# Designing a minibinder against a Weeksellaceae endonuclease domain-containing protein

The target was an endonuclease domain-containing protein from Weeksellaceae, possibly just one domain of it.

Target sequence: MLSEVLFWNQVRARTFHDIDFDRQRIIGNYIVDFYVKTLGLIIEIDGSSHDEKQVYDGIRQTYLESLGLKIFRITDFDVKNNLTLVMKELEDFIIENYRC

Starting minibinder, 94 residues: HLTPAEQAEKDKQTTIAFAPELMAILMELRAMRHGGKATVKALKALRAKNLRVFQDALALVKDPVKRQKMTNLHNLFDNWFIKLIREAEVREAQ

Computed backbone of the complex, before any changes:
Amino acid sequence: MLSEVLFWNQVRARTFHDIDFDRQRIIGNYIVDFYVKTLGLIIEIDGSSHDEKQVYDGIRQTYLESLGLKIFRITDFDVKNNLTLVMKELEDFIIENYRC
Amino acid sequence: HLTPAEQAEKDKQTTIAFAPELMAILMELRAMRHGGKATVKALKALRAKNLRVFQDALALVKDPVKRQKMTNLHNLFDNWFIKLIREAEVREAQ
Repeated sequence: MLSEVLFWNQVRARTFHDIDFDRQRIIGNYIVDFYVKTLGLIIEIDGSSHDEKQVYDGIRQTYLESLGLKIFRITDFDVKNNLTLVMKELEDFIIENYRC
Repeated sequence: HLTPAEQAEKDKQTTIAFAPELMAILMELRAMRHGGKATVKALKALRAKNLRVFQDALALVKDPVKRQKMTNLHNLFDNWFIKLIREAEVREAQ
């Protein structure tokens, strides 16, 4: 997916704040788009949704959060059209949720 | 009577168990729809099961944030059941 490539180019090789991002990581029975092990942080790029996918994603999110993981969700549209803002929002999310 | 730490652990374990129970209902719903067996009667029965799963889990969870997240997920699933039942009612009236 193009948005996954665009996001990866912003974070690969520790280029985003020296943070190590994994792609397509398996956690339990689920594959996540991006994962930061040191933060326990999942980044998900959402495409179009219909009712079944929304319910499935909600159940998956409940499970992943029950393991103590946090999920940062962004839209495919925003990655393609507002990528600089997406990266700023990710930075703000990390600061807000992982700083004492 | 539970301590705050014991209650937090109970809330965590209840939430861990809640997700697989909902997934089982989702898989049952998927199988029903793919098999052409999503009748009004069958959908209403599965919706009632979904409500019981939610109510049983919610009765055990005290953390307001977890309670609200569980409620939001239930409402999402229940709203979809309502749509599917309406569609089946139209189909069966034809």

The site was a largely helical patch. The target's Val55, Tyr56, Ile59 and Tyr63 formed a hydrophobic strip, with Asp51 and Glu52 at one end and Glu65 and Ser66 at the other. Binder helices 1 and 3 lay against it.

All structures and outcomes here were predicted, not measured, and real binding may differ. Each candidate carried changes to the best binder so far, the incumbent, and was compared with it.

## 1. p.Arg33Ala

Swapping in p.Arg33Ala left predicted binding about equal. In helix 1, Arg33 had formed a salt bridge with the target's Glu52, whereas alanine made no lasting contact. That bridge seemed dispensable, perhaps because the binder's Arg30 also paired with Glu52. The change was not kept.

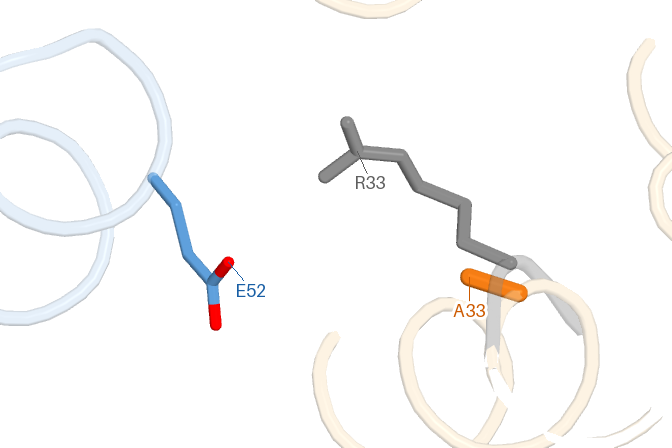
p.Arg33Ala, with the old side chain gray, the new one orange and the target's Glu52 blue. The close-ups each come from a single predicted structure, whose polar contacts are dashed; the text follows the consensus of the predictions, so the two can differ.

## 2. p.Lys12Arg

Under p.Lys12Arg, modelled binding was essentially unaffected. Both positively charged side chains only grazed the target's Ser66 from helix 1, and the incumbent stayed.

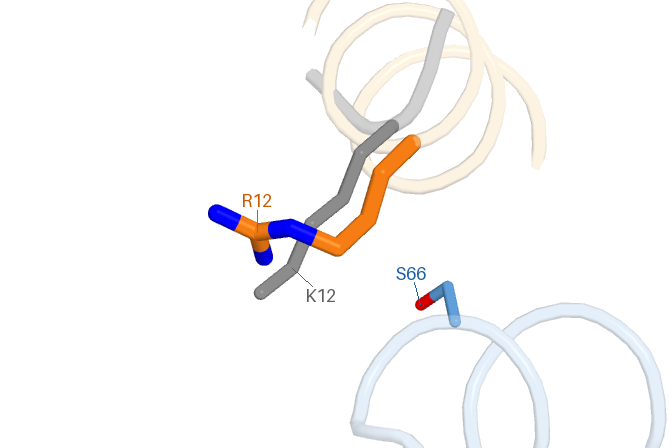
p.Lys12Arg beside the target's Ser66.

## 3. p.Phe77Met

In this model, p.Phe77Met appeared to leave binding no better or worse. In helix 3, phenylalanine had rested on the target's Val55, and flexible methionine reached Ile59 as well. Either hydrophobic side chain seemed to suit the strip, and Phe77 remained.

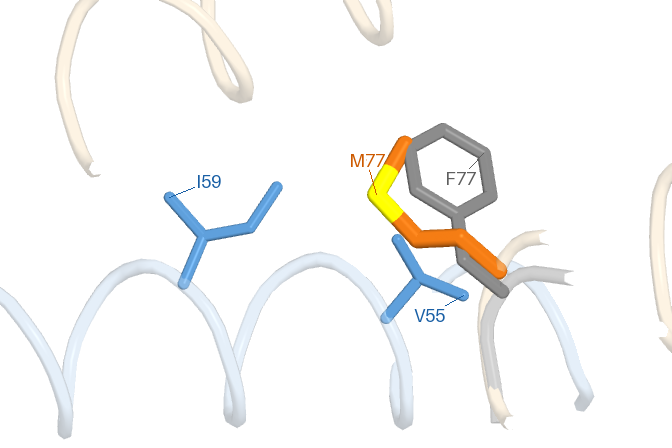
p.Phe77Met with the target's Val55 and Ile59.

## 4. p.Val65Lys

The next change was p.Val65Lys, and predicted binding held. Neither residue at this helix 3 position engaged the target consistently, which probably explained the indifference. Valine stayed.

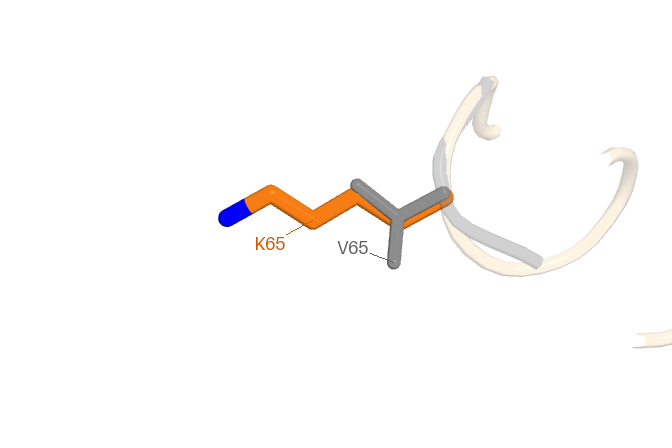
p.Val65Lys, with no target residue near enough to draw.

## 5. p.Thr15His

Introducing p.Thr15His gave a binder expected to be about as good. Histidine, like threonine, lay against the target's Ser66 from helix 1. The binder's Ala19 gained contact with the target's Thr62 without evident benefit, and the incumbent stood.

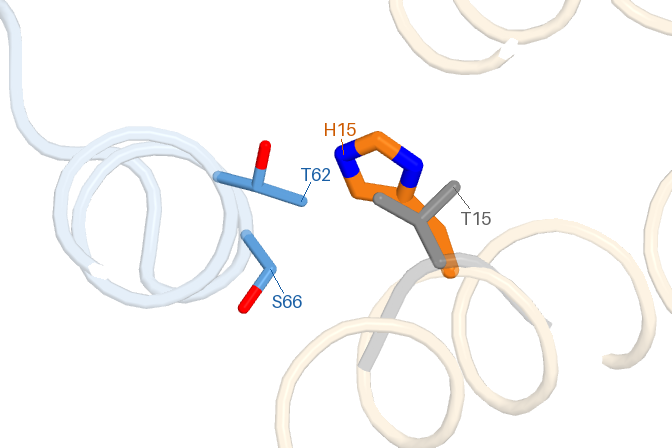
p.Thr15His with the target's Thr62 and Ser66.

## 6. p.Trp80Tyr

Under p.Trp80Tyr, computed binding was better. In helix 3, tyrosine preserved tryptophan's packing against the target's Asp51, Glu52 and Val55 and added a hydrogen bond to Glu52. The binder's Leu26 and Leu73 also reached the target's Val55 and Thr62, respectively. A less bulky side chain may have let the helices settle closer. This candidate became the incumbent.

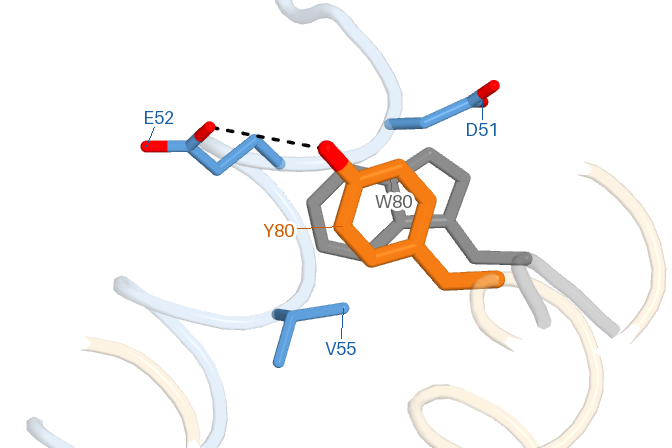
p.Trp80Tyr with the target's Asp51, Glu52 and Val55.

## 7. p.Leu26Ile, p.Leu73Ile and p.Leu76Trp

In this model, p.Leu26Ile, p.Leu73Ile and p.Leu76Trp together appeared to make binding far worse. The three leucines, from helices 1 and 3, had covered the target's Val55, Tyr56, Gly58, Ile59 and Thr62. The candidate could not be placed reliably, so its contacts were unknown. Altered branching or added bulk may have spoiled the fit, but no single change could be blamed. All were dropped.

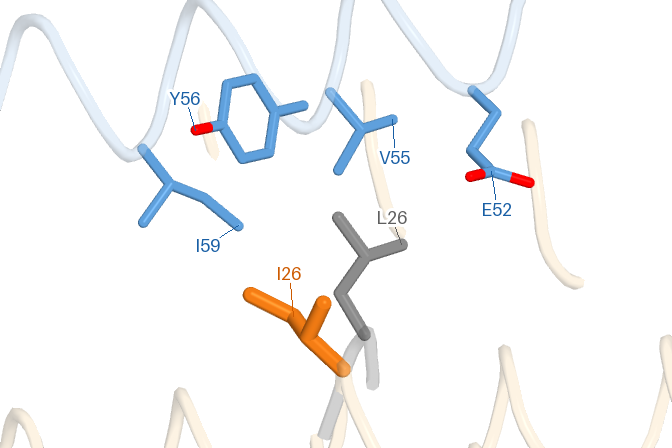
p.Leu26Ile, overlaid on the earlier design's pose, with the target's Glu52, Val55, Tyr56 and Ile59.

## 8. p.Lys12Arg, p.Ala19Ile and p.Lys83Glu

Next came p.Lys12Arg, p.Ala19Ile and p.Lys83Glu, and predicted binding worsened. In helix 1, Arg12 settled on the target's Ser66 as Ile16 left it. Ile19 touched the target's Ile59 and Thr62 besides alanine's partner, Tyr63. In helix 3, Glu83 forfeited lysine's salt bridge to the target's Asp51. Crowding and charge reversal were both plausible causes, and none of the changes was kept.

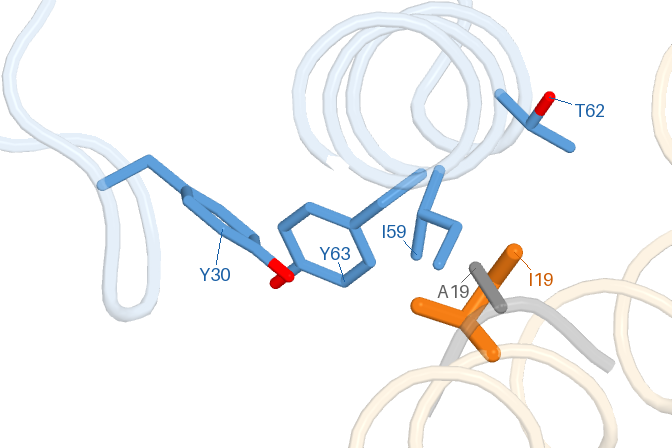
p.Ala19Ile with the target's Tyr30, Ile59, Thr62 and Tyr63.

## 9. p.Pro20Asp

Swapping in p.Pro20Asp produced a stronger predicted binder. Both residues merely brushed the target's Tyr63, but the binder's Lys12 now met the target's Ser66, and Ile16 met Tyr63. Proline cannot donate a backbone hydrogen bond, so removing it may have made helix 1 more regular. The change was carried forward.

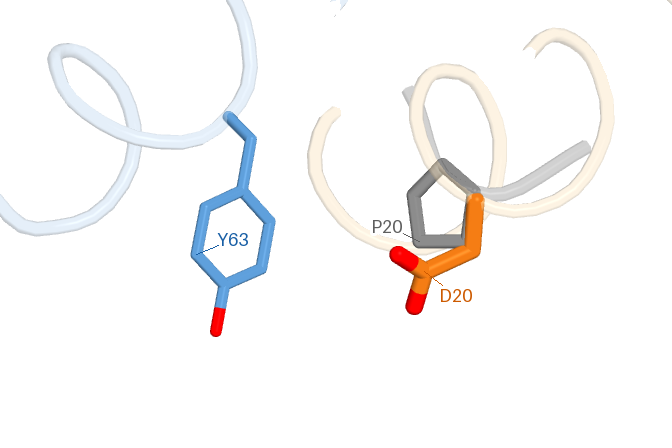
p.Pro20Asp beside the target's Tyr63.

## 10. p.Ile16Tyr

With p.Ile16Tyr, modelled binding was worse. From helix 1, tyrosine kept isoleucine's contact with the target's Tyr63 and added Leu67, which the binder's Lys12 also reached. However, the binder's Leu73 lost the target's Thr62, suggesting that the ring shifted the fit. Isoleucine stayed.

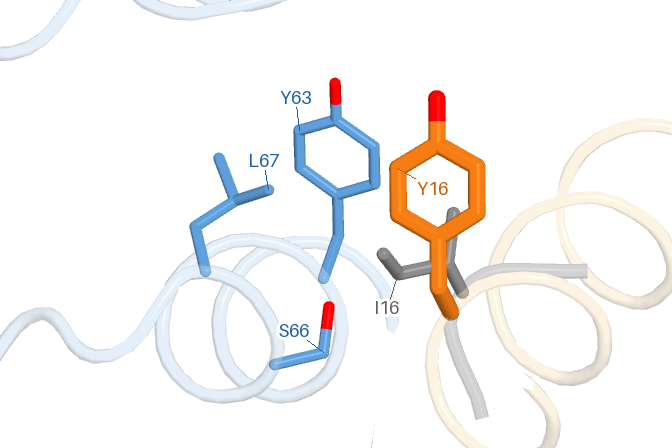
p.Ile16Tyr with the target's Tyr63, Ser66 and Leu67.

## 11. p.Leu26Tyr, p.Arg33Lys and p.Leu76Lys

In this model, p.Leu26Tyr, p.Arg33Lys and p.Leu76Lys appeared to improve binding. Tyr26 retained leucine's contacts with the target's Val55, Tyr56 and Ile59, while also leaning on Glu52 and hydrogen-bonding to its backbone. Lys33 preserved the salt bridge to Glu52, and Lys76 touched the target's Gln54 as well as Val55.

Tyrosine's ring and hydroxyl plausibly suited this border between hydrophobic and polar surface, but its contribution was not isolated. All three changes entered the incumbent.

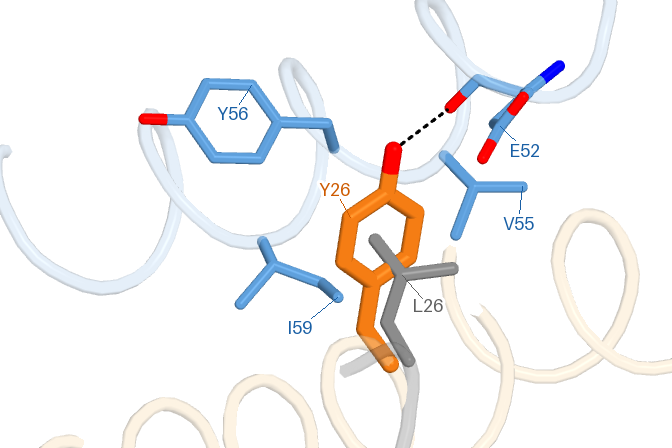
p.Leu26Tyr with the target's Glu52, Val55, Tyr56 and Ile59.

## 12. p.Asp20Pro

The change here was p.Asp20Pro, and predicted binding worsened greatly. Position 20 still only skimmed the target's Tyr63, but the binder's Ile16 slipped from Tyr63 to Ser66. This supported the inference that proline acted through the shape of helix 1. Aspartate stayed.

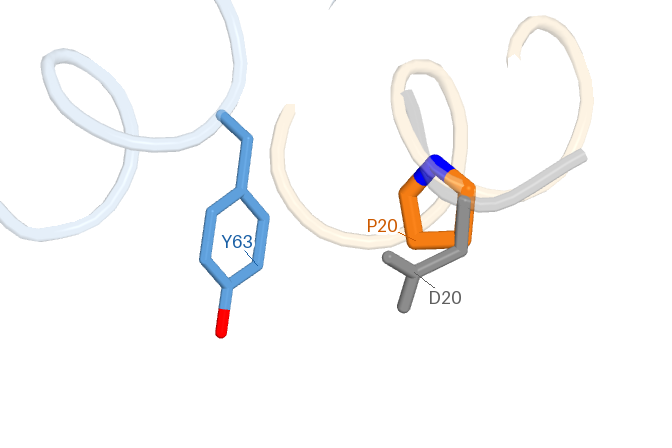
p.Asp20Pro beside the target's Tyr63.

## 13. p.Tyr80Val

Introducing p.Tyr80Val left expected binding about the same. Valine kept the target's Asp51 and Glu52 but lost Val55, and other contacts lapsed, including the bridge from the binder's Arg30 to Glu52. Tyrosine's hydrogen bond was already absent in the incumbent, so its earlier advantage may have come from being smaller than tryptophan. Tyr80 remained.

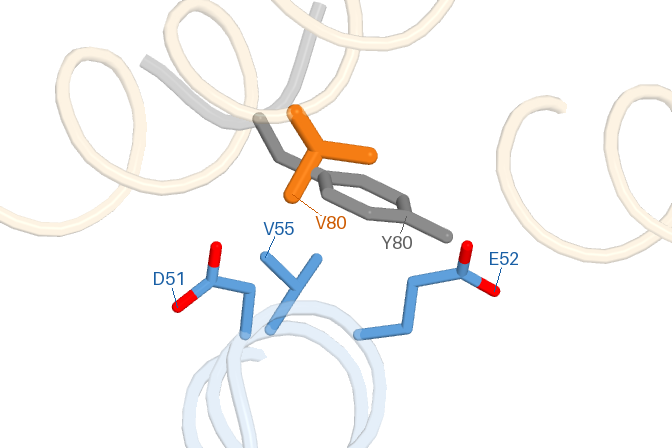
p.Tyr80Val with the target's Asp51, Glu52 and Val55.

## 14. p.Thr15Tyr

Under p.Thr15Tyr, computed binding was worse. Tyrosine touched the target's Thr62 in addition to Ser66, but the binder's Ile16 lost the target's Tyr63 and Leu67. Histidine had been tolerated here, so the longer tyrosine may have displaced its neighbour. The change was dropped.

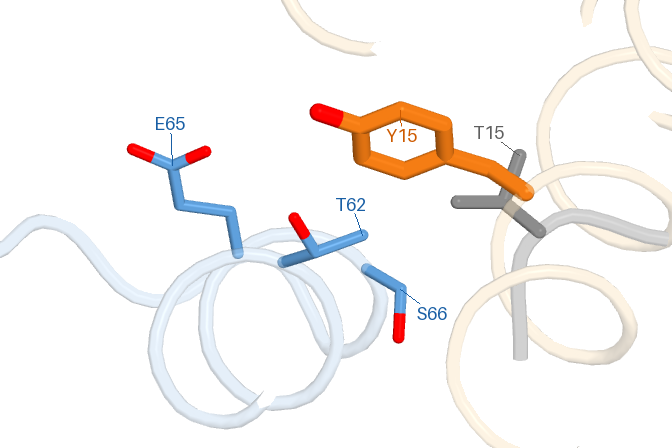
p.Thr15Tyr with the target's Thr62, Glu65 and Ser66.

## 15. p.Ala19Leu

In this model, p.Ala19Leu appeared to weaken binding. Leucine met the target's Thr62 and Tyr63, as alanine had, while the binder's Thr15, Ile16 and Tyr26 lost the target's Ser66, Leu67 and Ile59, respectively. Extra bulk probably propped helix 1 away. Alanine stayed.

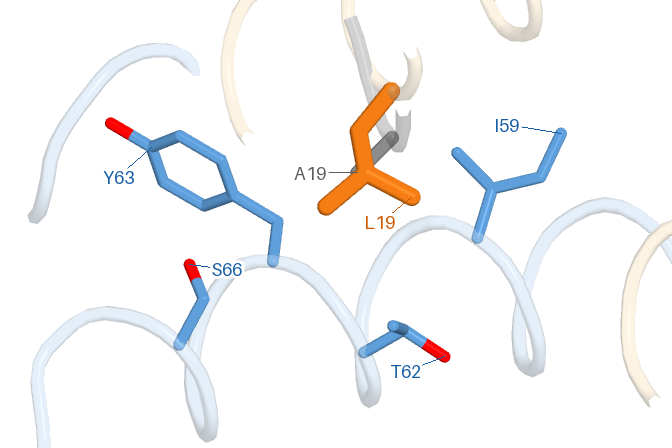
p.Ala19Leu with the target's Ile59, Thr62, Tyr63 and Ser66.

## 16. p.Ala19Tyr

Next was p.Ala19Tyr, and predicted binding fell sharply. The ring added the target's Ser66 to Thr62 and Tyr63, but the binder's Thr15, Arg30 and Lys76 lost the target's Ser66, Glu52 and Gln54, respectively. Every candidate that enlarged position 19 had fared worse, suggesting a tight space. The incumbent stood.

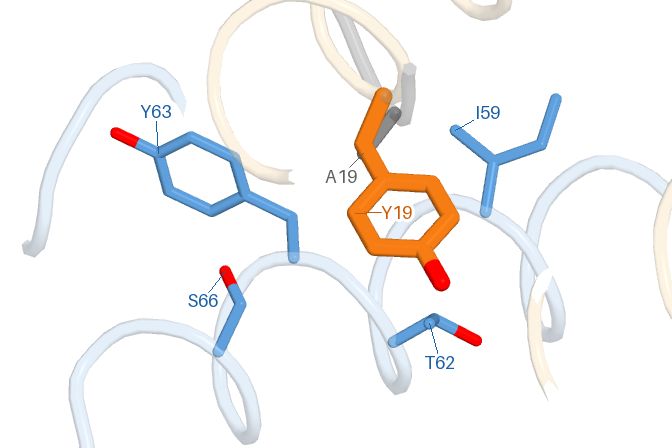
p.Ala19Tyr with the target's Ile59, Thr62, Tyr63 and Ser66.

## 17. p.Leu73Tyr

Swapping in p.Leu73Tyr gave a weaker predicted binder. In helix 3, leucine had covered the target's Gly58 and Ile59. Tyrosine traded Ile59 for Thr62 and a hydrogen-bonded contact with Gln61, while the binder's Lys76 lost the target's Val55. The polar gain apparently did not repay the lost hydrophobic packing, and leucine stayed.

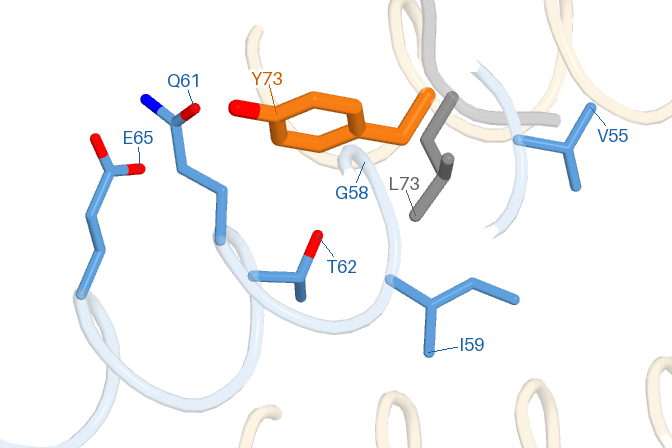
p.Leu73Tyr with the target's Gly58, Ile59, Gln61 and Thr62.

## The overall best design

Candidate 11 was the best, combining p.Pro20Asp, p.Leu26Tyr, p.Arg33Lys, p.Leu76Lys and p.Trp80Tyr. It was predicted to bind far better than the starting design, with a confidently modelled interface.

Final sequence: HLTPAEQAEKDKQTTIAFADELMAIYMELRAMKHGGKATVKALKALRAKNLRVFQDALALVKDPVKRQKMTNLHNKFDNYFIKLIREAEVREAQ

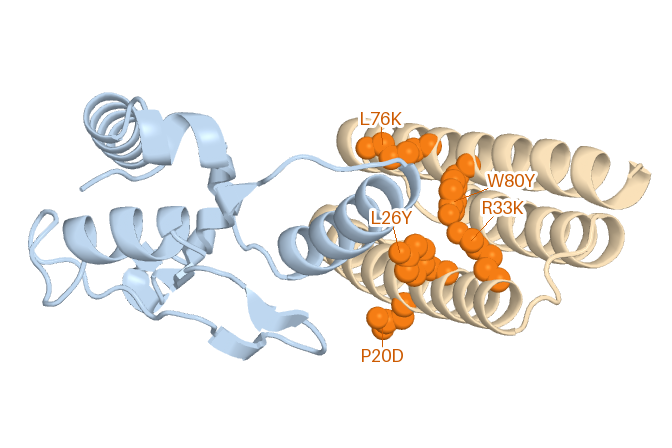
The final complex, with the target pale blue, the binder pale orange and side chains differing from the start as orange spheres.

## What this target wanted

The predictions favored hydrophobic cover for the target's Val55, Tyr56 and Ile59, supplied by the binder's Leu22, Met23, Tyr26, Leu73 and Phe77, with methionine also acceptable at 77. Near the target's Tyr63, they favored a binder with isoleucine at 16, small alanine at 19 and aspartate over proline at 20. At binder position 80, tyrosine beat tryptophan, and valine later did about as well as tyrosine.

Positive binder residues met the acidic edges: Arg30 and Lys33 at Glu52, Lys69 at Glu65 and Lys83 at Asp51, although not every bridge seemed necessary.

The predictions argued against proline at binder position 20, bulk at 19, and tyrosine at 15, 16 or 73. Those larger side chains often gained contacts of their own while costing others along the interface.